# Design review: a minibinder for peptide-methionine (R)-S-oxide reductase

The target is peptide-methionine (R)-S-oxide reductase from Bacteroidota.

Target sequence: MKFIAMLLALSSLQMCSQVKQPTNSQKMENSTAKNNPYYSRTDRTKLNVPNTEWKKILSPEVYAIAREADTERPFTGKYNEFDELGEYYCTVCGNHLFRSDSKFSSTCGWPSFFEADKEGVAYHRDSSHGMERIEVVCKRCDSHLGHVFNDGPPPTGMRYCMNSVSLDFVGDSEK

Starting binder: QQEEQQEQVIDILDFLIDLMAETGDVSEEYVRFALSLAQNKVLSQEQKEKYQKKIEELMKKQQQ

The predicted pose of the binder on its target:
């Protein structure tokens, strides 16, 4: 009994490890079909992939936020109070967006940055909800990331208010 | 670095100015945002004056 419980506990601890193969028979597609063929952290070439293809690849939550410009609920995103050092990439396509050094603590309920990668983001007008805001999108795939405001901290005075669902973090210790 | 931060501020300034010029829609919120950026401390004095002038020209055109 104790050895079985220890082995199960070790399996549970190893479960956070990617080397533990989940059930992979017909779900072997998970290693291939879960792969987003457009995701690249090094290829920044503009993508022109229709939403009908993104809907097949992306989870419903990611699709709703990144492709339909839905907003994640405040204080629910995994990066809201996250402070690890590393890089933030577009969840949809892997384009580089932010460094952890520009992340700051805010009480608005979404992860906030004062500086974006110039080649990572682009801007659109957003007149929705009776407000005039500046939408921030991924420059490579046009996925919705969030909005930018001018009430941020030095040095830039900017606050990039981002949906955690649109961000894919890679820690410096993982490199 | 100050140059990368200048480029970020300039990118948003250029976006706002182009948006207002192309649409003819000079919203009060976008003007305030642009004027605030044109006074940002990361910009050189020459850049501040350049963008302040551009925004004032847009406002003048839109007031007609």
């Amino acid at each position: 009994m104790k050895f079985i419980a220890m082995l199960l506990a070790l399996s549970s601890l190893q479960m956070c490890s990617q080397v533990k193969q989940p059930t992979n028979s017909q779900k072997m597609e998970n290693s291939t079909a879960k792969n987003n063929p457009y995701y690249s952290r090094t290829d920044r070439t503009k993508l022109n992939v229709p939403n009908t293809e993104w809907k097949k690849i992306l989870s419903p939550e990611v699709y709703a936020i990144a492709r339909e410009a839905d907003t994640e609920r405040p204080f629910t995103g995994k990066y809201n109070e996250f402070d690890e050092l590393g890089e933030y990439y577009c969840t949809v396509c892997g384009n580089h967006l932010f460094r952890s050094d520009s992340k700051f603590s805010s009480t608005c309920g979404w992860p906030s940055f004062f500086e974006a990668d110039k080649e990572g983001v682009a801007y659109h007008r957003d007149s929705s909800h009776g407000m005039e805001r500046i939408e921030v999108v991924c420059k490579r795939c046009d996925s919705h990331l969030g909005h930018v405001f001018n009430d941020g901290p030095p040095p830039t005075g900017m606050r990039y208010c981002m949906n955690s669902v649109s961000l894919d973090f890679v820690g410096d210790s993982e490199k | 670095q100050q140059e990368e931060q200048q480029e970020q501020v300039i990118d948003i300034l250029d976006f706002l100015i182009d948006l207002m010029a192309e649409t003819g829609d000079v919203s009060e919120e976008y003007v305030r945002f642009a004027l605030s950026l044109a006074q940002n401390k990361v910009l050189s004095q020459e850049q501040k004056e350049k963008y302040q002038k551009k925004i004032e020209e847009l406002m003048k055109k839109q007031q007609q």

Every structure and binding effect described here is a computer prediction, not a measurement.

## The two helices against the target

The first design mutates binder Asp11 to Trp, in helix 1. In this variant, predicted recognition of the target is far poorer than in the starting binder. Asp11 forms a salt bridge with target Lys118, whereas the Trp design cannot be placed on the target with confidence. Either the lost charge or the bulk of the indole ring could be responsible. The starting binder remains the current lead.

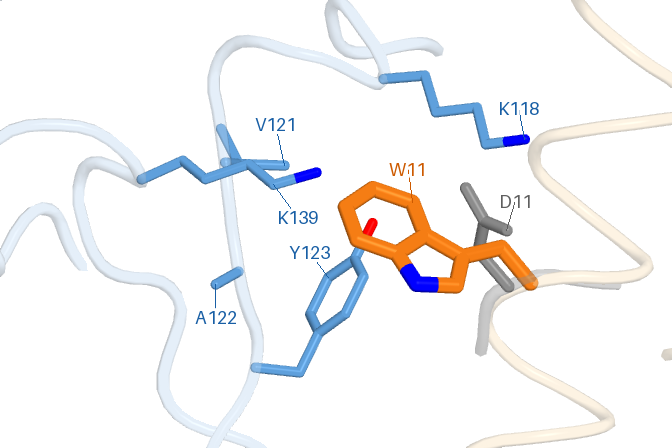
Binder Asp11 to Trp near target Lys118 and Tyr123, with the old side chain in gray, the new one in orange and target residues in blue. Here and below, any dashes link polar atoms that lie close in one sampled model; the text counts only contacts that most of the models share.

Two mutations in binder helix 2 come next, Tyr30 to Lys and Phe33 to Asn. The pair is likely a major setback. Tyr30 lies against target Arg125 and Glu132, and hydrogen bonds to Glu132 and the backbone of Arg133. Binder Phe33 covers a mostly nonpolar patch made of target Ile134, Val148, Phe149, Asn150 and Met158. With both rings replaced by polar side chains, no reliable complex emerges. Lost aromatic packing is a plausible cause, though the blame cannot be divided between the mutations.

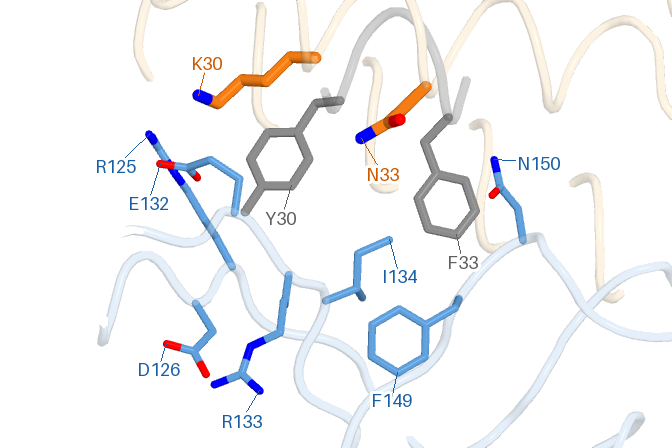
Binder Tyr30 to Lys and Phe33 to Asn, with target Arg125, Glu132, Ile134 and Phe149.

Back in helix 1, the mutation is binder Gln8 to Tyr. Benchmarked against the current lead, this variant ranks far lower for predicted binding. Gln8 hydrogen bonds to the backbone of target Phe114 and Ala116 while resting against Glu115 and Tyr160. The Tyr design has no dependable bound arrangement to inspect. A rigid phenol ring may simply be too large for the space the glutamine occupies.

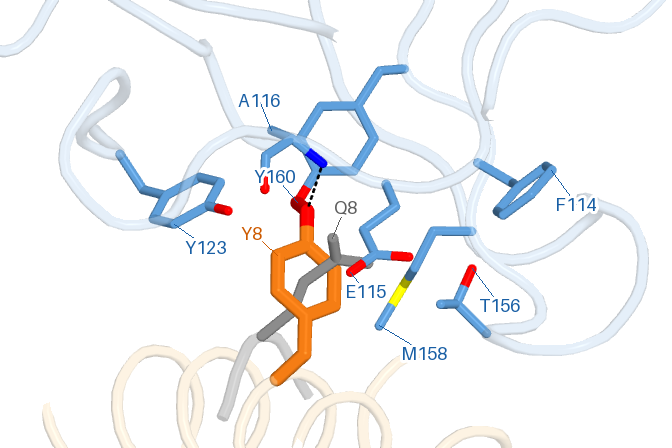
Binder Gln8 to Tyr, beside target Phe114, Glu115, Ala116 and Tyr160.

The next design changes binder Phe33 to Trp. On the prediction, I'd call this a loser for binding the target. Trp33 still meets target Ile134, Val148, Phe149 and Asn150, but gives up the contact Phe33 has with target Met158. The larger ring presumably sits differently on the patch, so extra aromatic surface does not translate into better coverage.

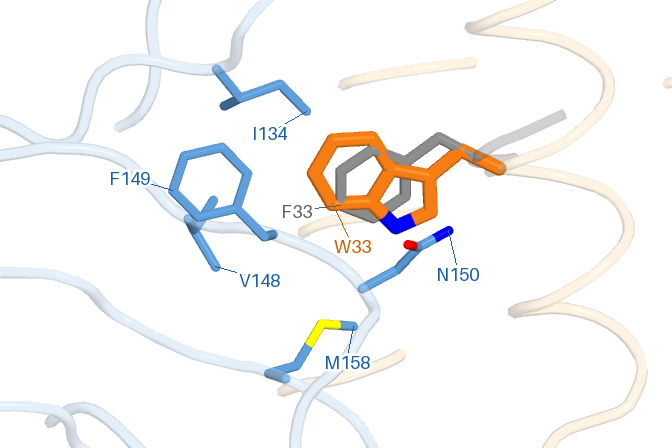
Binder Phe33 to Trp, with target Ile134, Val148, Phe149, Asn150 and Met158.

Binder Gln8 to Val and Phe15 to Tyr are made together in helix 1. In this variant, modelled recognition of the target is much poorer than in the current lead. Valine cannot make the side-chain hydrogen bonds of Gln8, and tyrosine adds a hydroxyl to a ring that sits against target Tyr123, His124 and Ile134. The new complex is too uncertain to show what either replacement does, and this design alone cannot separate their effects.

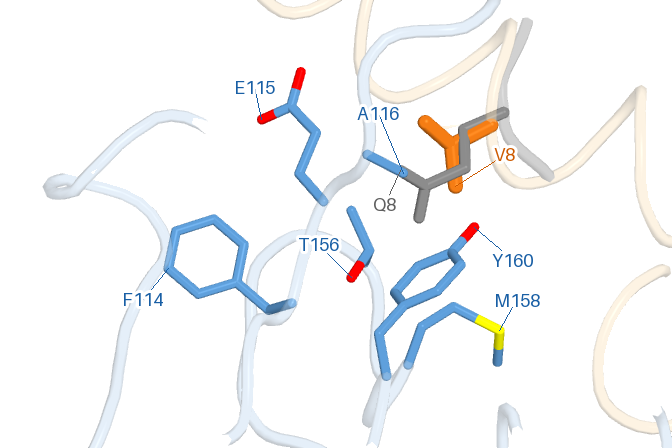
Binder Gln8 to Val, near target Phe114, Glu115, Ala116 and Tyr160.

## Helix 1, from target Glu115 to the Tyr123 strand

Near the start of helix 1, the mutation is binder Glu4 to Arg. This is likely an improvement. Glu4 puts a negative charge close to target Glu115, while Arg4 lies against that glutamate and forms a salt bridge with it. Reversing the charge appears to turn a repulsion into an attraction, with the long arginine side chain adding some packing. The Arg4 design becomes the current lead.

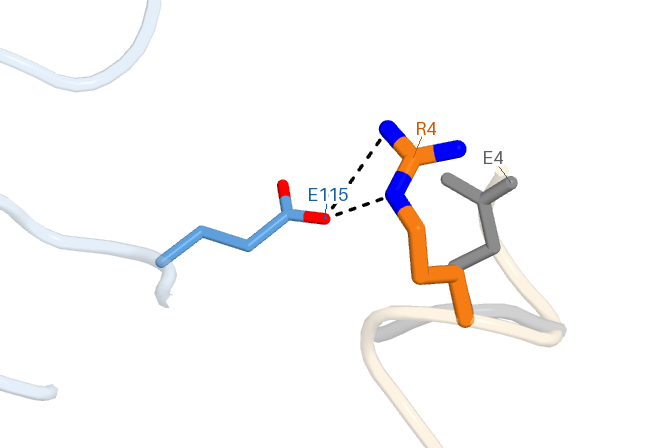
Binder Glu4 to Arg, next to target Glu115.

With Arg4 in place, binder Phe15 to Tyr is tried alone. Set against the current lead, the variant ranks far lower for computed binding. Tyr15 stays against target Tyr123 and His124 and gains a hydrogen bond to the backbone of Arg125, but loses touch with Ile134. That bond may not repay the lost nonpolar contact and the cost of stripping water from a hydroxyl. This mutation could also account for the earlier result with Val8, leaving the valine's own effect unknown.

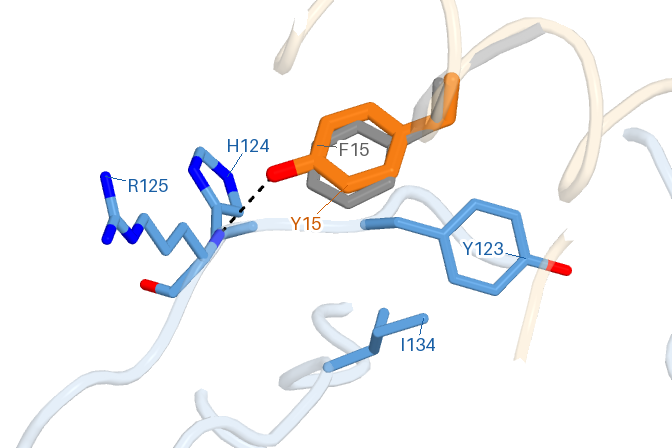
Binder Phe15 to Tyr, with target Tyr123, His124, Arg125 and Ile134.

Another design changes binder Phe15 to Val. I'd expect this one to lose heavily at binding the target. Val15 reaches target Tyr123 but no longer His124 or Ile134. Elsewhere, binder Asp25 gains packing against target Arg125, evidently without making up the difference. Being hydrophobic seems insufficient here, since a short, branched side chain cannot span the surface that a flat ring covers.

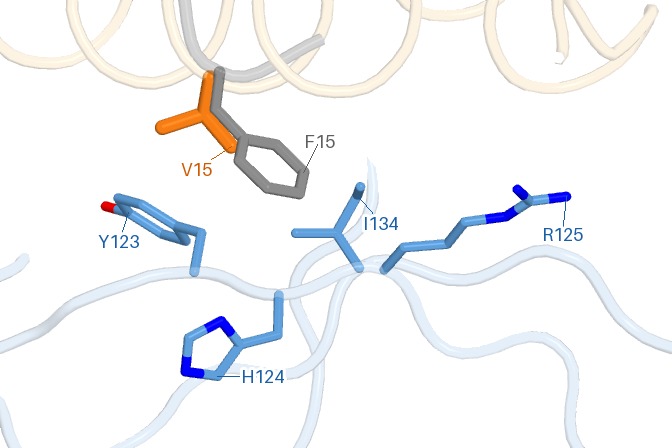
Binder Phe15 to Val, beside target Tyr123, His124 and Ile134.

At the same position comes binder Phe15 to Gln. In the Gln15 variant, predicted recognition falls far below that of the current lead. The model no longer settles on a trustworthy binding mode. Glutamine is longer than valine, but its flexible chain and polar amide are probably a poor substitute for a phenyl ring against target Tyr123, His124 and Ile134.

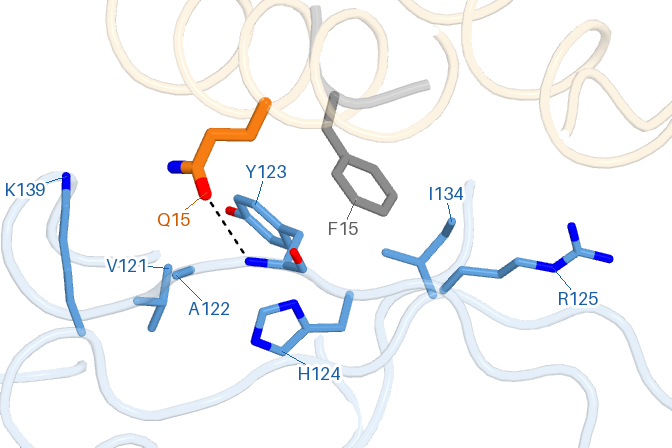
Binder Phe15 to Gln, among target Tyr123, His124, Arg125 and Ile134.

## Helix 2 and its flanking loops

Binder Phe15 to Gln is now paired with Lys41 to Tyr, in the loop after helix 2. The combination is likely a large step backward. Lys41 has no consistent contact with the target, and the new design is placed too uncertainly to tell whether Tyr41 finds one. Gln15 alone already produces a large predicted loss, so all that can be said of Tyr41 is that it does not rescue the design.

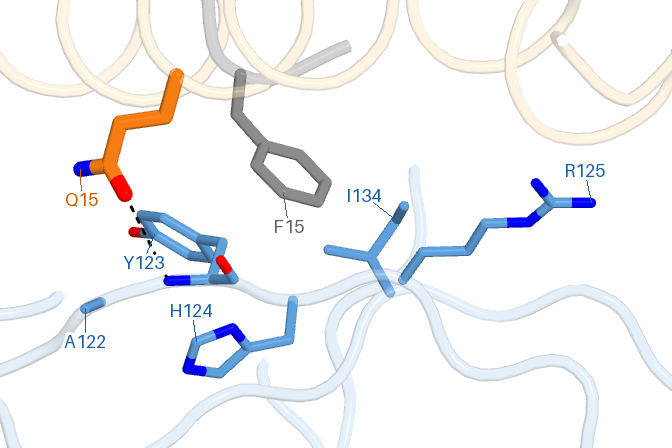
Binder Phe15 to Gln, with target Ala122, Tyr123, His124 and Ile134.

The next pair is binder Leu16 to Ser, in helix 1, and Asn40 to Tyr, in the loop after helix 2. Compared with the current lead, this variant ranks much lower for predicted binding. Leu16 rests on target Ile134, and binder Asn40 hydrogen bonds to the backbone of target Thr156. After the mutations, no convincing complex forms in the model. Serine removes nonpolar surface and tyrosine replaces a compact amide with a bulky ring, so either or both could be at fault.

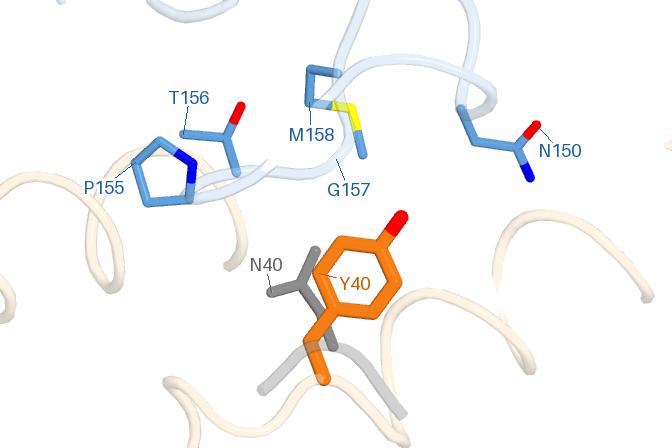
Binder Asn40 to Tyr, near target Pro155, Thr156, Gly157 and Met158.

Binder Asn40 to Met follows as a single mutation. Going by the model, I'd call it a loser for binding. Met40 lies against target Thr156 and Gly157, but the hydrogen bond to the Thr156 backbone is gone. This stretch of target loop seems better served by a polar partner for its backbone than by added nonpolar contact.

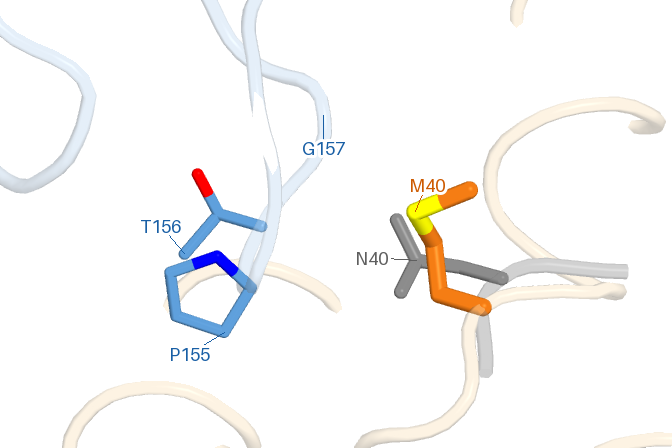
Binder Asn40 to Met, with target Pro155, Thr156 and Gly157.

In helix 2, the mutation is binder Phe33 to Ser. In this variant, computed recognition of the target is poorer than in the current lead. Where the ring spans the patch around target Ile134, Val148, Phe149 and Met158, serine only grazes target Asn150, presumably leaving that nonpolar surface poorly covered. Taken with the Trp33 result, this suggests that the patch rewards a particular fit, which neither the larger ring nor a small polar group supplies.

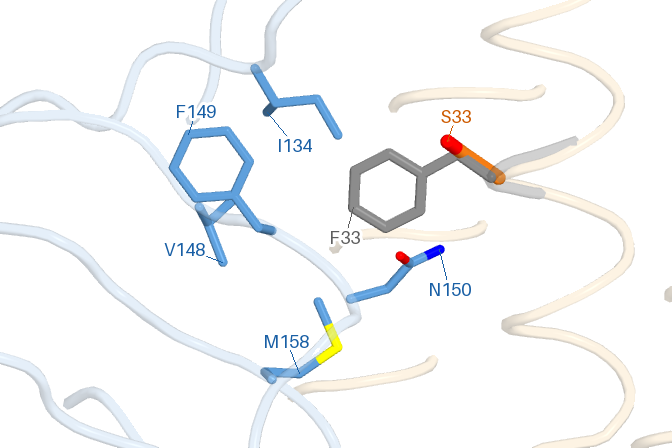
Binder Phe33 to Ser, beside target Ile134, Val148, Phe149, Asn150 and Met158.

In the loop between the helices, the next design changes binder Ser27 to Pro. This is likely an improvement. Ser27 makes only glancing contact with target Glu132, whereas Pro27 sits against both Arg125 and Glu132 of the target. Other contacts appear too: binder Glu7 meets target Lys118, binder Phe15 reaches target Arg125, and binder Tyr30 hydrogen bonds to the backbone of target Asp126. Proline restricts the backbone, so it may position the helices as well as supplying its own packing. The current lead now carries Arg4 and Pro27.

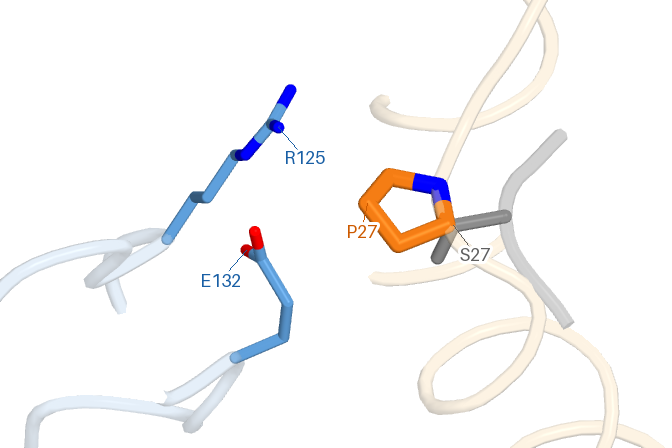
Binder Ser27 to Pro, with target Arg125 and Glu132.

## The middle of helix 1, facing target Lys118 and Tyr123

The next mutation is binder Asp11 to Ala. Benchmarked against the current lead, the variant ranks about equally for predicted binding. The salt bridge to target Lys118 disappears, Ala11 merely brushes target Tyr123, and binder Phe15 loses its contact with target Arg125. The bridge therefore looks dispensable in this background, which points to bulk, more than lost charge, as the trouble with Trp11. The current lead keeps Asp11.

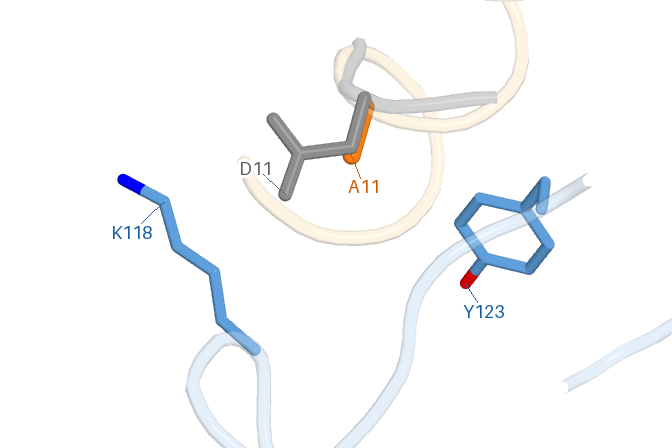
Binder Asp11 to Ala, near target Lys118 and Tyr123.

Binder Gln8 to Ile is combined with Lys41 to Gln. I'd call the pair a predicted winner for binding the target. Ile8 gives up the glutamine's hydrogen bonds to the target backbone and its contact with target Glu115, and instead nestles against Ala116 and Lys118 while keeping Tyr160. Unlike Lys41, binder Gln41 engages the target, hydrogen bonding to the backbone of Pro155, and neighbouring binder Val42 now rests on that proline. Both the nonpolar fit and the new loop anchor are plausible contributors, but neither is tested alone. Both mutations join the current lead.

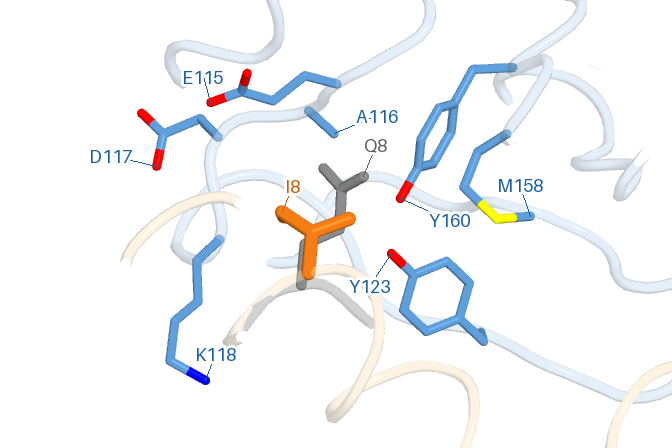
Binder Gln8 to Ile, with target Ala116, Lys118 and Tyr160.

Binder Ile12 to Leu moves a side-chain branch without changing size. In this variant, predicted recognition of the target is poorer than in the current lead. Leu12 retains contact with target Tyr123 and Met158 and adds Ile134 and Val148, while binder Val9 picks up target Thr156 and Met158. However, binder Ile8 leaves target Tyr160, binder Asp11 loses its salt bridge with target Lys118, and binder Phe15 parts from target Arg125. The new shape may shift helix 1, gaining local contact at the expense of its overall seating. Ile12 stays.

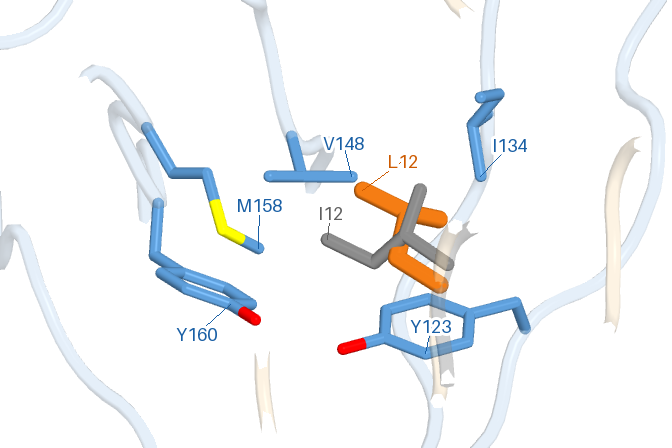
Binder Ile12 to Leu, among target Tyr123, Ile134, Val148 and Met158.

## The whole interface

The best design carries Glu4 to Arg, Gln8 to Ile, Ser27 to Pro and Lys41 to Gln. It ranks far above the starting binder for predicted binding, and its interface is modelled with confidence.

Final binder: QQERQQEIVIDILDFLIDLMAETGDVPEEYVRFALSLAQNQVLSQEQKEKYQKKIEELMKKQQQ

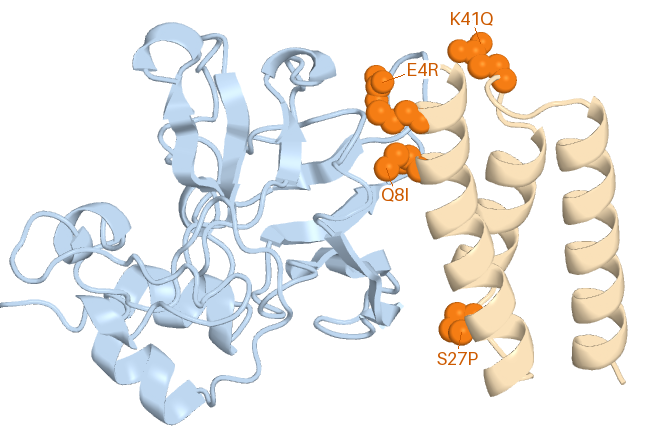
The final complex, with the target in pale blue, the binder in pale orange and the side chains that differ from the start as orange spheres.

The predictions favor a closely fitted nonpolar centre. Binder Phe15 covers target Tyr123, His124, Arg125 and Ile134, and Tyr, Val and Gln each cost heavily there. Binder Phe33 suits the patch around target Val148, Phe149 and Met158 better than Trp or Ser, and binder position 12 prefers Ile to Leu. Binder Leu16 and Tyr30 also meet target Ile134 and look worth keeping, although each is mutated only alongside another residue.

Around that centre, the predictions favor a positive side chain at binder position 4 facing target Glu115, Pro at 27 against target Arg125 and Glu132, and Asn at 40 bonding to the backbone of target Thr156. Nonpolar Ile at binder position 8 and hydrogen-bonding Gln at 41 are supported as a pair, while position 11 accepts either Asp or Ala. The predictions argue against a negative charge at binder position 4, large rings at 8 or 11, and giving up the fit of Phe15 for an extra hydrogen bond.